# Shaping a nanobody against a cyanobacterial heavy-metal-associated domain

An aspartate stands out on one helix of this target, the lone acid in a row of lysine, alanine, glutamine and valine side chains. A loop and nearby strands make up the rest of the site. The target is a heavy-metal-associated domain-containing protein from Cyanobacteriota, possibly just one domain of it, and the binder is a 125-residue nanobody.

Target sequence: MPIQLYVPSIICKNCADKVAQAIVNTDPKAAVKIDLETKHVEAETQATELAVRTAIAAIGTQSTKKRLRK

Starting nanobody: QVQLVESGGGSVQAGGSLRLSCAASGYTSSIYFMGWFRQAPGKEREGVAALRTSGGSTYYADSVKGRFTVSLDNAKNTVYLQMNSLKPEDTALYYCAATTFYINDRLDPEAYNYWGQGTQVTVSA

A model of the two together, with the target as the first chain:
Amino acid sequence: MPIQLYVPSIICKNCADKVAQAIVNTDPKAAVKIDLETKHVEAETQATELAVRTAIAAIGTQSTKKRLRK
Amino acid sequence: QVQLVESGGGSVQAGGSLRLSCAASGYTSSIYFMGWFRQAPGKEREGVAALRTSGGSTYYADSVKGRFTVSLDNAKNTVYLQMNSLKPEDTALYYCAATTFYINDRLDPEAYNYWGQGTQVTVSA
């Protein structure tokens, strides 16, 4: 099951790339998809959600679990 | 819903050059990498060259380094593969591919979720 997070600080593609790279550094086999409009991050990975959120926090970025859409 | 349309394939003598083009349309803003893959008869599909759509970083298979150049025209969402110094072993069906996933192995065909139909490149001895 892919990990789904909301990362509100992703405001541009370069920011999204940094988040995606942090996840890939944690699990080199991860595949990360980021939606810039919704700021949702989807990661297919063997890493735990805690490890992924820790990697994102280490680059100075906050995350939460993906919220349900309105 | 990304559509990819390749062109530029053909036949050439060894030592010659060809340029492949791949036009992307649809939801292209979500693409992280675009690239070229090839499959010769009886072989598995292999990565040839890829680039990151933001920043323009490029990645090449060792067998083509120095001979092939991948580039992107962002305004046209079109990726090119300039193939120089072609060898008979470069003969293959060449595919353009794109991925909406950020991945570590940029030349892994399993990581790409959009594919073109392929264009044949044949290099004669």

Every structure and every effect on binding described here came from computation, not experiment. Each mutant was built from the baseline, meaning the best design up to that point, and compared with it. Replacements are always in the nanobody, and numbering runs sequentially along each chain rather than following an antibody scheme.

## 1. I31T and Y32D

Both replacements were in CDR1. The starting nanobody could not be placed reliably on the target, so I31 and Y32 had no known partners. Predicted affinity for the mutant was lower than for the baseline. Its placement was uncertain too, leaving no contacts to explain the drop, and the starting design stayed.

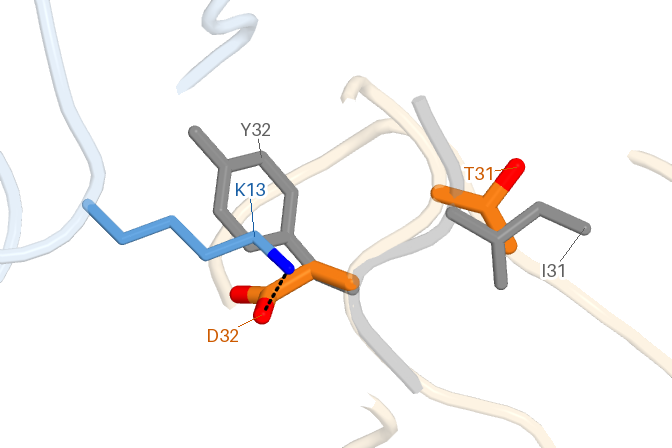
Y32D and I31T near target K13, with the old binder overlaid on the new pose, old side chains in gray, new ones in orange and target residues in blue. In every panel, a dashed line is a polar contact in that particular model; the discussion ignores those that don't recur across predictions.

## 2. R52K, S54W, I103V and N104R

Two replacements fell in CDR2 and two in CDR3, again at positions with no established contacts. Predicted binding moved upward, and this mutant became the baseline.

A definite pose now emerged. In CDR2, K52 formed a salt bridge with the target's D17, while W54 lay against target K13 and D17. In CDR3, V103 rested on target A31, and R104 hydrogen-bonded to target N25 and touched P28. Engaging the helix and the strand together probably fixed the orientation, though no single replacement could be credited.

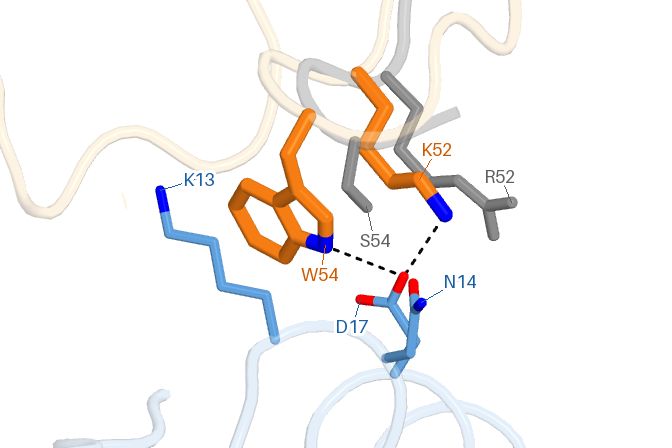
S54W and R52K beside target K13, N14 and D17.

## 3. Y32G, W54K, F101I and Y102N

Four aromatics were replaced at once. Y32 had grazed target A16, D17, A20, V32 and I34, W54 had covered K13 and D17, and F101 had lain on A31 and K33. Y102 had packed against target A20, Q21 and V24, with a hydrogen bond to Q21 and a backbone-to-backbone one to V32.

These replacements made predicted binding much weaker. The pose became unreliable, plausibly because so much ring surface had gone, and the baseline stood.

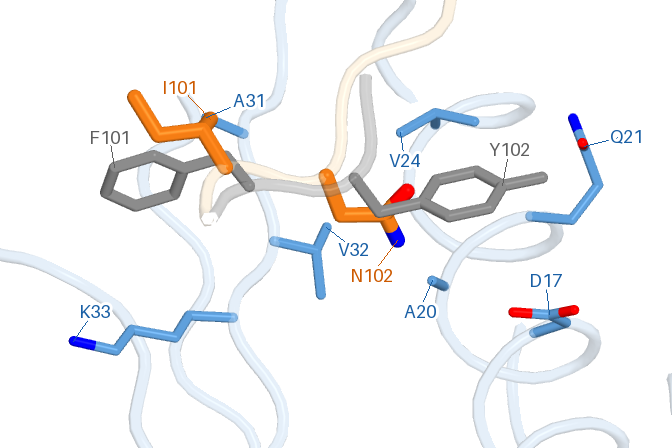
Y102N and F101I overlaid on the earlier pose, near target D17, A20, Q21, V24 and A31 to K33.

## 4. F101W

F101 in CDR3 had rested on the target's strand at A31 and K33. Following F101W, the modelled complex was about equally stable. The larger ring also reached target V32, E42 and E44, so there seemed to be room for it, but the extra coverage brought no clear benefit. Phenylalanine was retained.

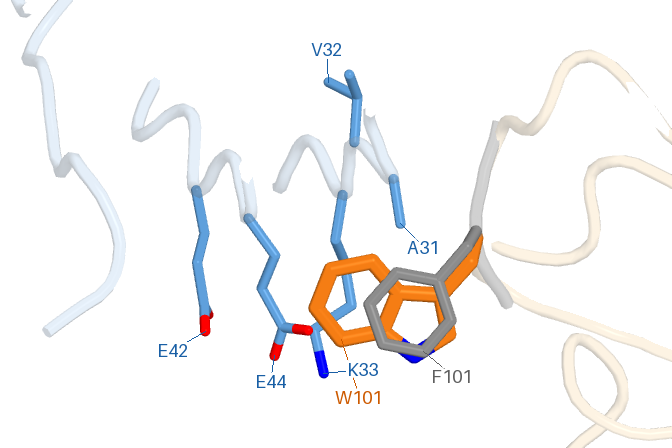
F101W against target A31, V32, K33, E42 and E44.

## 5. K52R, W54Y, F101M and R104S

K52 and W54 had shared the target's D17, F101 had covered A31 and K33, and R104 had reached N25 and P28. For predicted binding, this set was very harmful, and it was dropped. No dependable pose remained. Even the conservative-looking K52R and W54Y could have altered the fit around D17, but the four effects could not be separated.

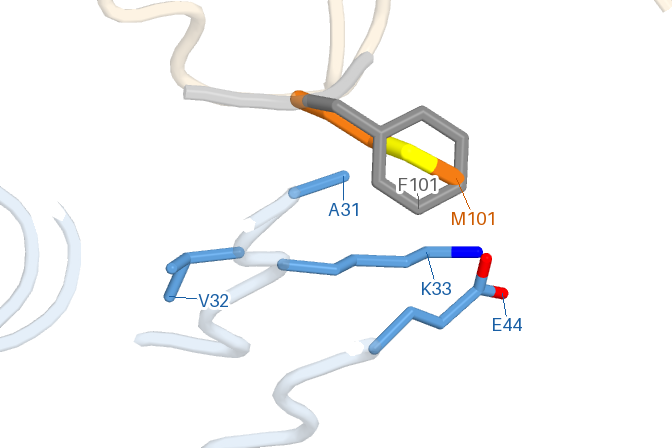
F101M overlaid on the earlier pose, near target A31, V32, K33 and E44.

## 6. T100N, F101S and Y102K

This CDR3 stretch had run along the target's strand. T100 had brushed V32 and K33, F101 had covered A31 and K33, and Y102 had linked V32 to the helix. The mutant's predicted affinity was far lower, so the baseline held. The model no longer settled on a pose, perhaps because polar side chains were poor stand-ins for two rings on a largely nonpolar patch.

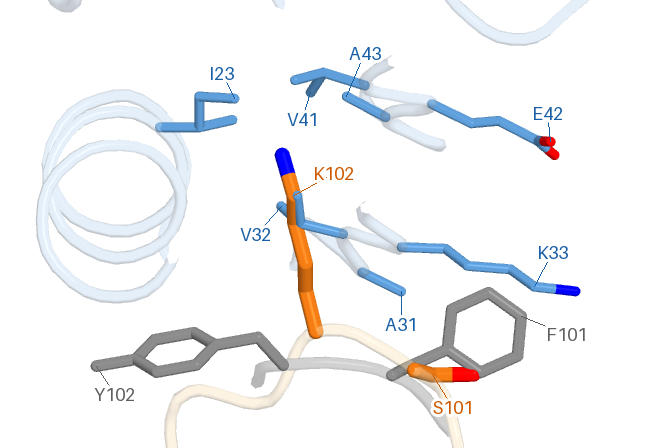
Y102K and F101S overlaid on the earlier pose, with target I23, A31 to K33 and V41 to A43.

## 7. Y102N

Y102 had lain across target A20, Q21 and V24, hydrogen-bonding to Q21 and pairing its backbone with V32. With this one replacement, computed binding went sharply downward, and the pose was lost.

Asparagine can still make hydrogen bonds, but it cannot cover an alanine and a valine as a ring does. That packing probably helped hold the backbone against the strand. The loss of Y102 could alone have accounted for mutant 3, and the tyrosine stayed.

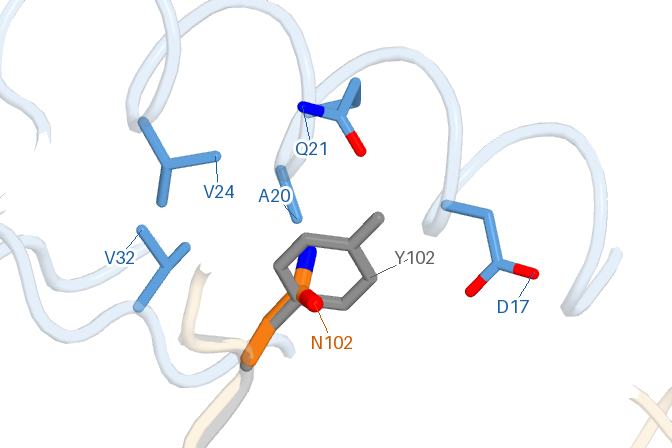
Y102N overlaid on the earlier pose, near target D17, A20, Q21, V24 and V32.

## 8. R104F

R104 had hydrogen-bonded to target N25 and leaned on P28, where the helix gives way to a loop. R104F made predicted binding weaker and was not kept. The mutant's placement was uncertain. Phenylalanine might suit a proline neighbour, but its side chain offers no hydrogen bond donor, which this exposed edge may have needed.

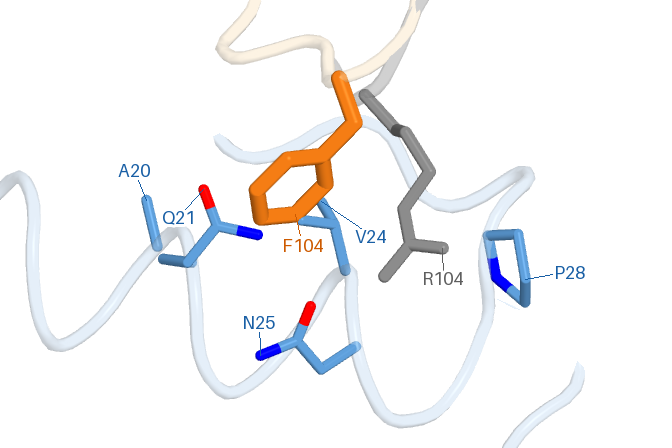
R104F overlaid on the earlier pose, near target A20, Q21, V24, N25 and P28.

## 9. F101D

The F101 ring had packed on target A31 and K33. Following F101D, the complex was predicted to be much less stable, and no convincing pose was found. An aspartate might have paired with K33, but it removed the ring and put negative charge near the target's E42 and E44. Either cost could explain the result, and the baseline was unchanged.

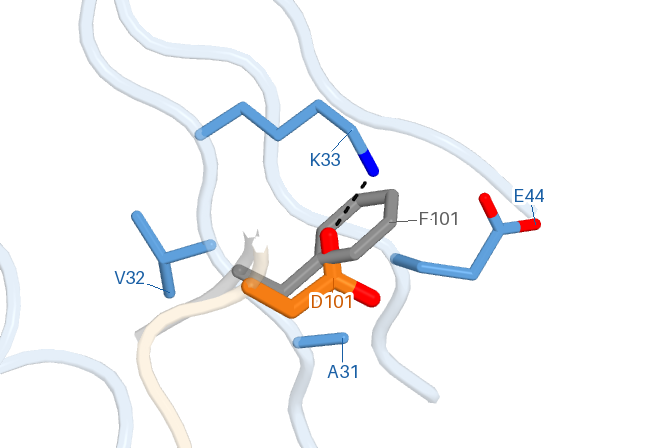
F101D near target A31, V32, K33 and E44.

## 10. K52Y

K52 in CDR2 had packed against the target's D17 and formed a salt bridge with it. For binding in the model, K52Y was harmful, so lysine stayed. The pose was no longer well defined. Tyrosine is neutral and bulkier, and the likeliest explanation was the missing charge pair.

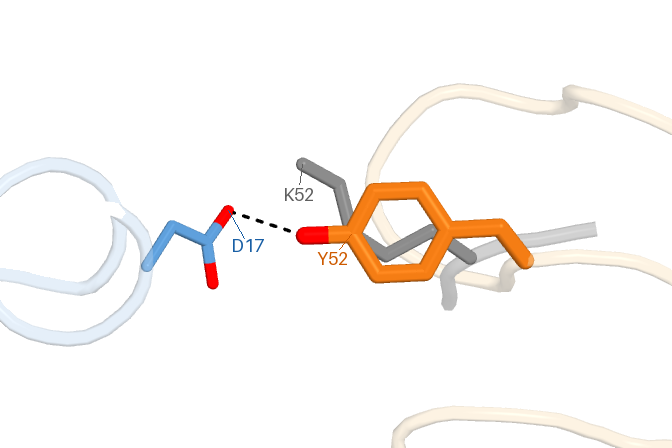
K52Y beside target D17.

## 11. F101Y and N113H

F101 had contacted target A31 and K33, whereas N113, later in CDR3, had no persistent partner. Predicted affinity was higher for this mutant, which became the baseline.

Y101 covered target A31, V32, K33 and E44, and the nanobody's Y32 gained a hydrogen bond to D17. H113 made no lasting contact. A ring with a polar tip plausibly suited a strand surface bordered by glutamates, although an indirect effect of H113 could not be excluded.

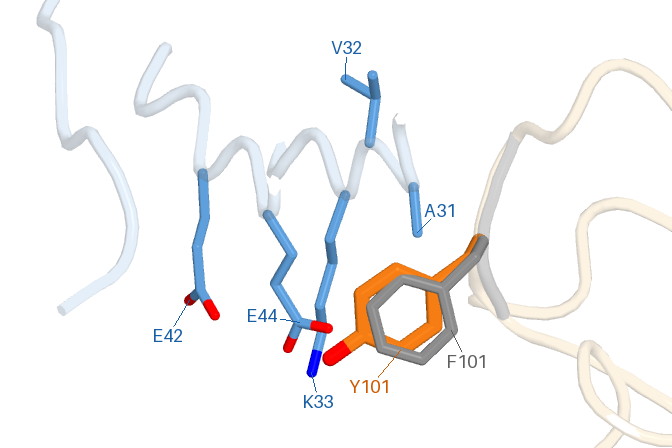
F101Y against target A31, V32, K33, E42 and E44.

## 12. W54D

W54 had packed on target K13 and D17, and in this baseline it also hydrogen-bonded to D17. The direction of predicted binding was downward, and tryptophan was kept. D54 sat close to the like-charged D17, and the bond from nanobody Y32 to D17 disappeared. Repulsion and lost packing probably outweighed any attraction to K13.

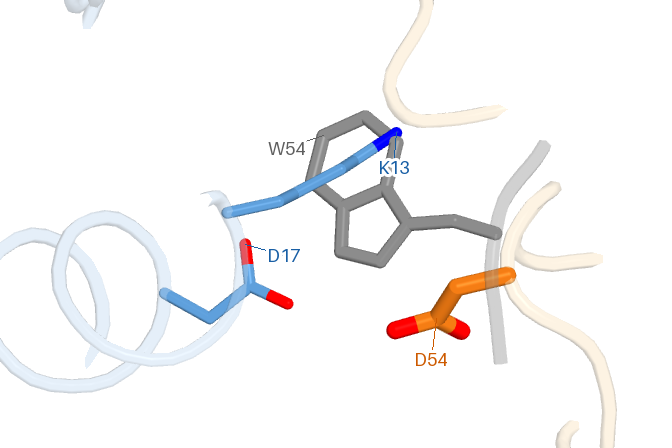
W54D beside target K13 and D17.

## 13. Y101M and Y102R

Y101 had covered the target's strands, while Y102 had packed on A20, Q21 and V24 and paired its backbone with V32. The two replacements made computed binding far weaker and were discarded. No reliable pose survived. Long, flexible side chains apparently could not do the work of the two rings, consistent with mutants 7 and 9.

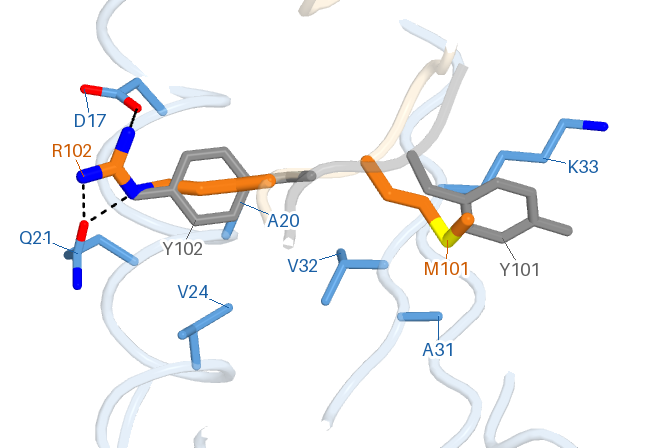
Y102R and Y101M near target D17, A20, Q21, V24 and A31 to K33.

## 14. F33Y, R104W and R106A

Neither F33 in CDR1 nor R106 in CDR3 had touched the target consistently. R104 had packed on target V24 and P28, hydrogen-bonding to N25 and the V24 backbone. Following these replacements, the modelled complex was far less stable, and the baseline remained.

The pose was undetermined. A second ring at 104 had fared badly, but F33Y or R106A might also have disturbed the nanobody's own loops.

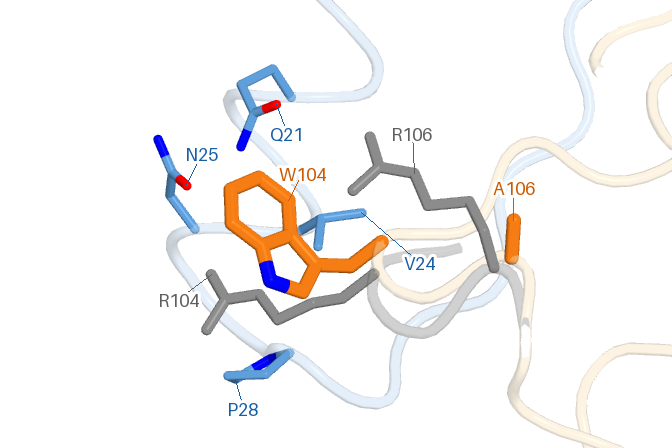
R104W and R106A near target Q21, V24, N25 and P28.

## 15. W54S, Y101F and V103I

W54 had engaged target K13 and D17, Y101 had covered A31 to K33 and E44, and V103 had rested on A31. For predicted binding, the combination was severely harmful and was rejected. The nanobody could not be placed with confidence. Since phenylalanine at 101 had supported a pose before, suspicion fell more on shrinking W54 or enlarging V103.

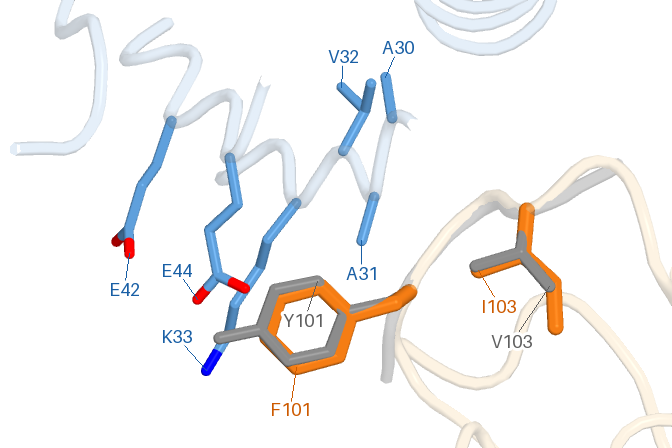
Y101F and V103I near target A30 to K33, E42 and E44.

## 16. Y101F and V103K

Y101 had packed on target A31, V32, K33 and E44, and V103 on A31 alone. The mutant's predicted affinity was lower, so neither replacement carried forward. F101 and K103 touched the same residues as their predecessors, so the contacts did not explain the loss. The missing hydroxyl or the added charge may have mattered.

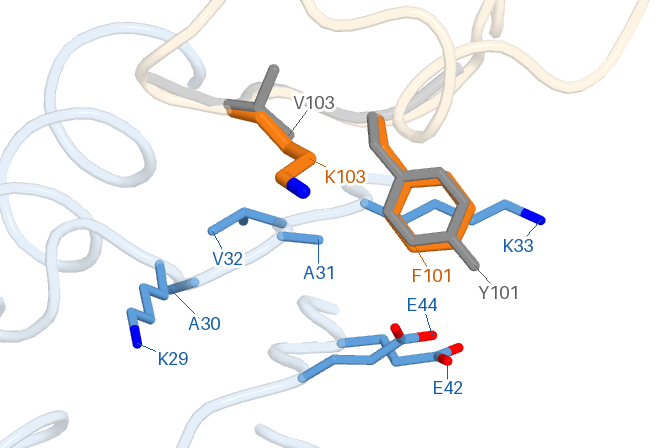
Y101F and V103K near target K29 to K33, E42 and E44.

## 17. Y32D and V103L

Y32 had hydrogen-bonded to the target's D17, and V103 had sat on A31. Predicted binding moved steeply downward, and the baseline stayed. There was no trustworthy pose to inspect. An aspartate at 32 would have faced the acidic D17, much as in mutant 12, though leucine at 103 might also have fitted poorly.

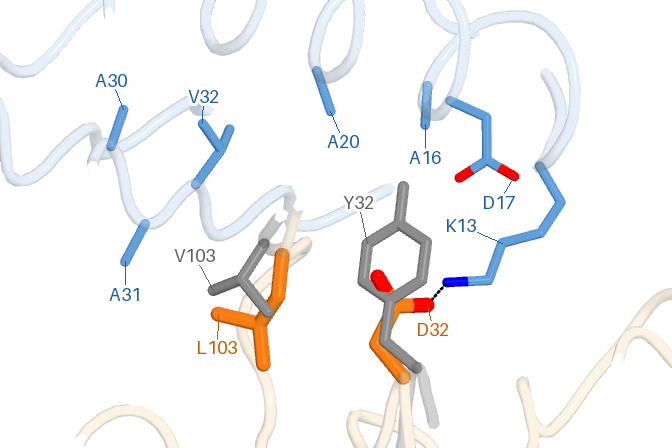
Y32D and V103L near target K13, A16, D17, A20 and A30 to V32.

## 18. Y32W, T100E and R104T

Y32 had bonded to target D17, T100 had only skimmed V32 and K33, and R104 had engaged V24, N25 and P28. Together the replacements made predicted binding stronger, and all three entered the baseline.

W32 packed on target A16 and D17, E100 formed a salt bridge with K33, and T104 touched P28 and hydrogen-bonded to its backbone. Nanobody Y102 gained a hydrogen bond to D17 and packing on V32, while W54 lost its hydrogen bond to D17. The new charge pair was an appealing explanation, but it was never tested alone. Evidently position 104 could manage with a small polar residue.

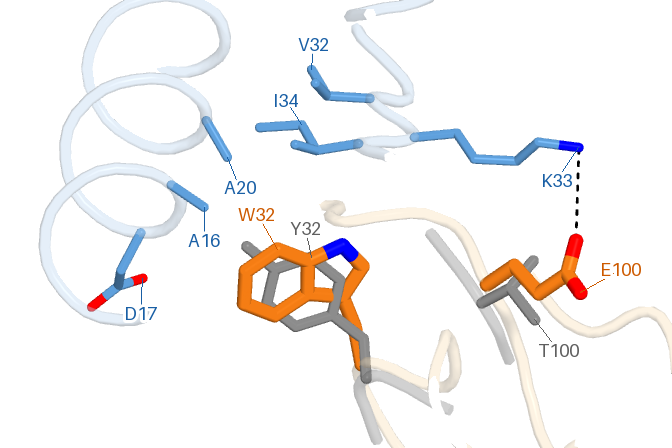
Y32W and T100E against target A16, D17, A20, V32, K33 and I34.

## 19. R106K

R106 in CDR3 had made only glancing contact with target Q21. Following R106K, the complex was predicted to be more stable, and the replacement was kept.

K106 had no steady partner, so any benefit was probably indirect. Nanobody W32 exchanged its packing on target D17 for a hydrogen bond, and W54 regained its own bond to D17. Y102 gave up its D17 bond and its packing on V32. Two indole donors may have suited the carboxylate better, though the contacts did not settle the cause.

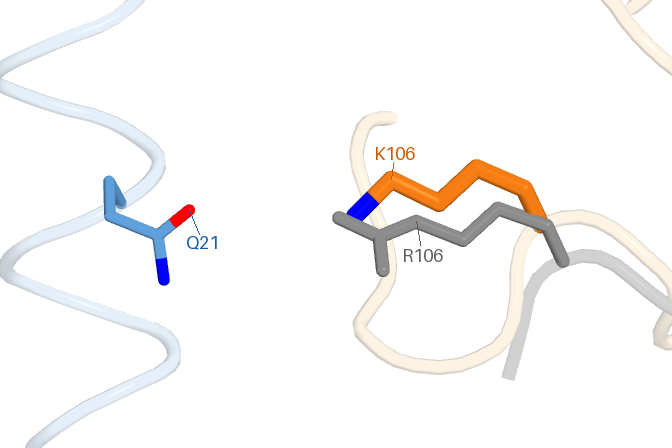
R106K near target Q21.

## What the predictions favor for this target

Mutant 19 was the best design overall, with a confidently modelled interface and far better predicted binding than the start. It carried Y32W, R52K, S54W, T100E, F101Y, I103V, N104T, R106K and N113H.

Final nanobody: QVQLVESGGGSVQAGGSLRLSCAASGYTSSIWFMGWFRQAPGKEREGVAALKTWGGSTYYADSVKGRFTVSLDNAKNTVYLQMNSLKPEDTALYYCAATEYYVTDKLDPEAYHYWGQGTQVTVSA

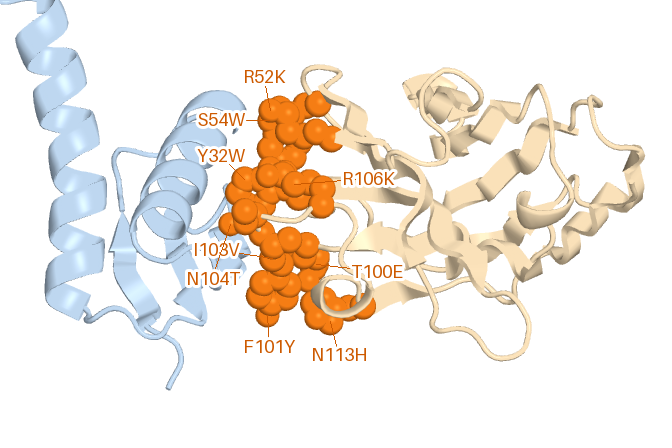
The final complex, with the target in pale blue, the nanobody in pale orange and side chains that differ from the start as orange spheres.

On the helix, the predictions favor surrounding the target's D17 with a positive charge and aromatic hydrogen bond donors. In the final model K52 supplied the salt bridge, and W32 and W54 each donated a hydrogen bond. W32 also packed on target A16, A20 and I34, and W54 on K13.

In CDR3, they favor tyrosine at 102, covering target A20, Q21 and V24, bonding to Q21 and pairing its backbone with V32. Position 101 called for a ring over target A31 to K33. Phenylalanine and tryptophan fared alike, and the final tyrosine added a hydrogen bond to E42. The supporting choices, seen only in combination, were glutamate at 100 opposite target K33, a compact valine at 103 on A31, and a hydrogen bond donor such as threonine at 104 beside P28.

The predictions argue against acids at 32, 54 or 101, against losing the lysine at 52, against bulky rings at 104, and especially against giving up the aromatic side chain at 101 or 102.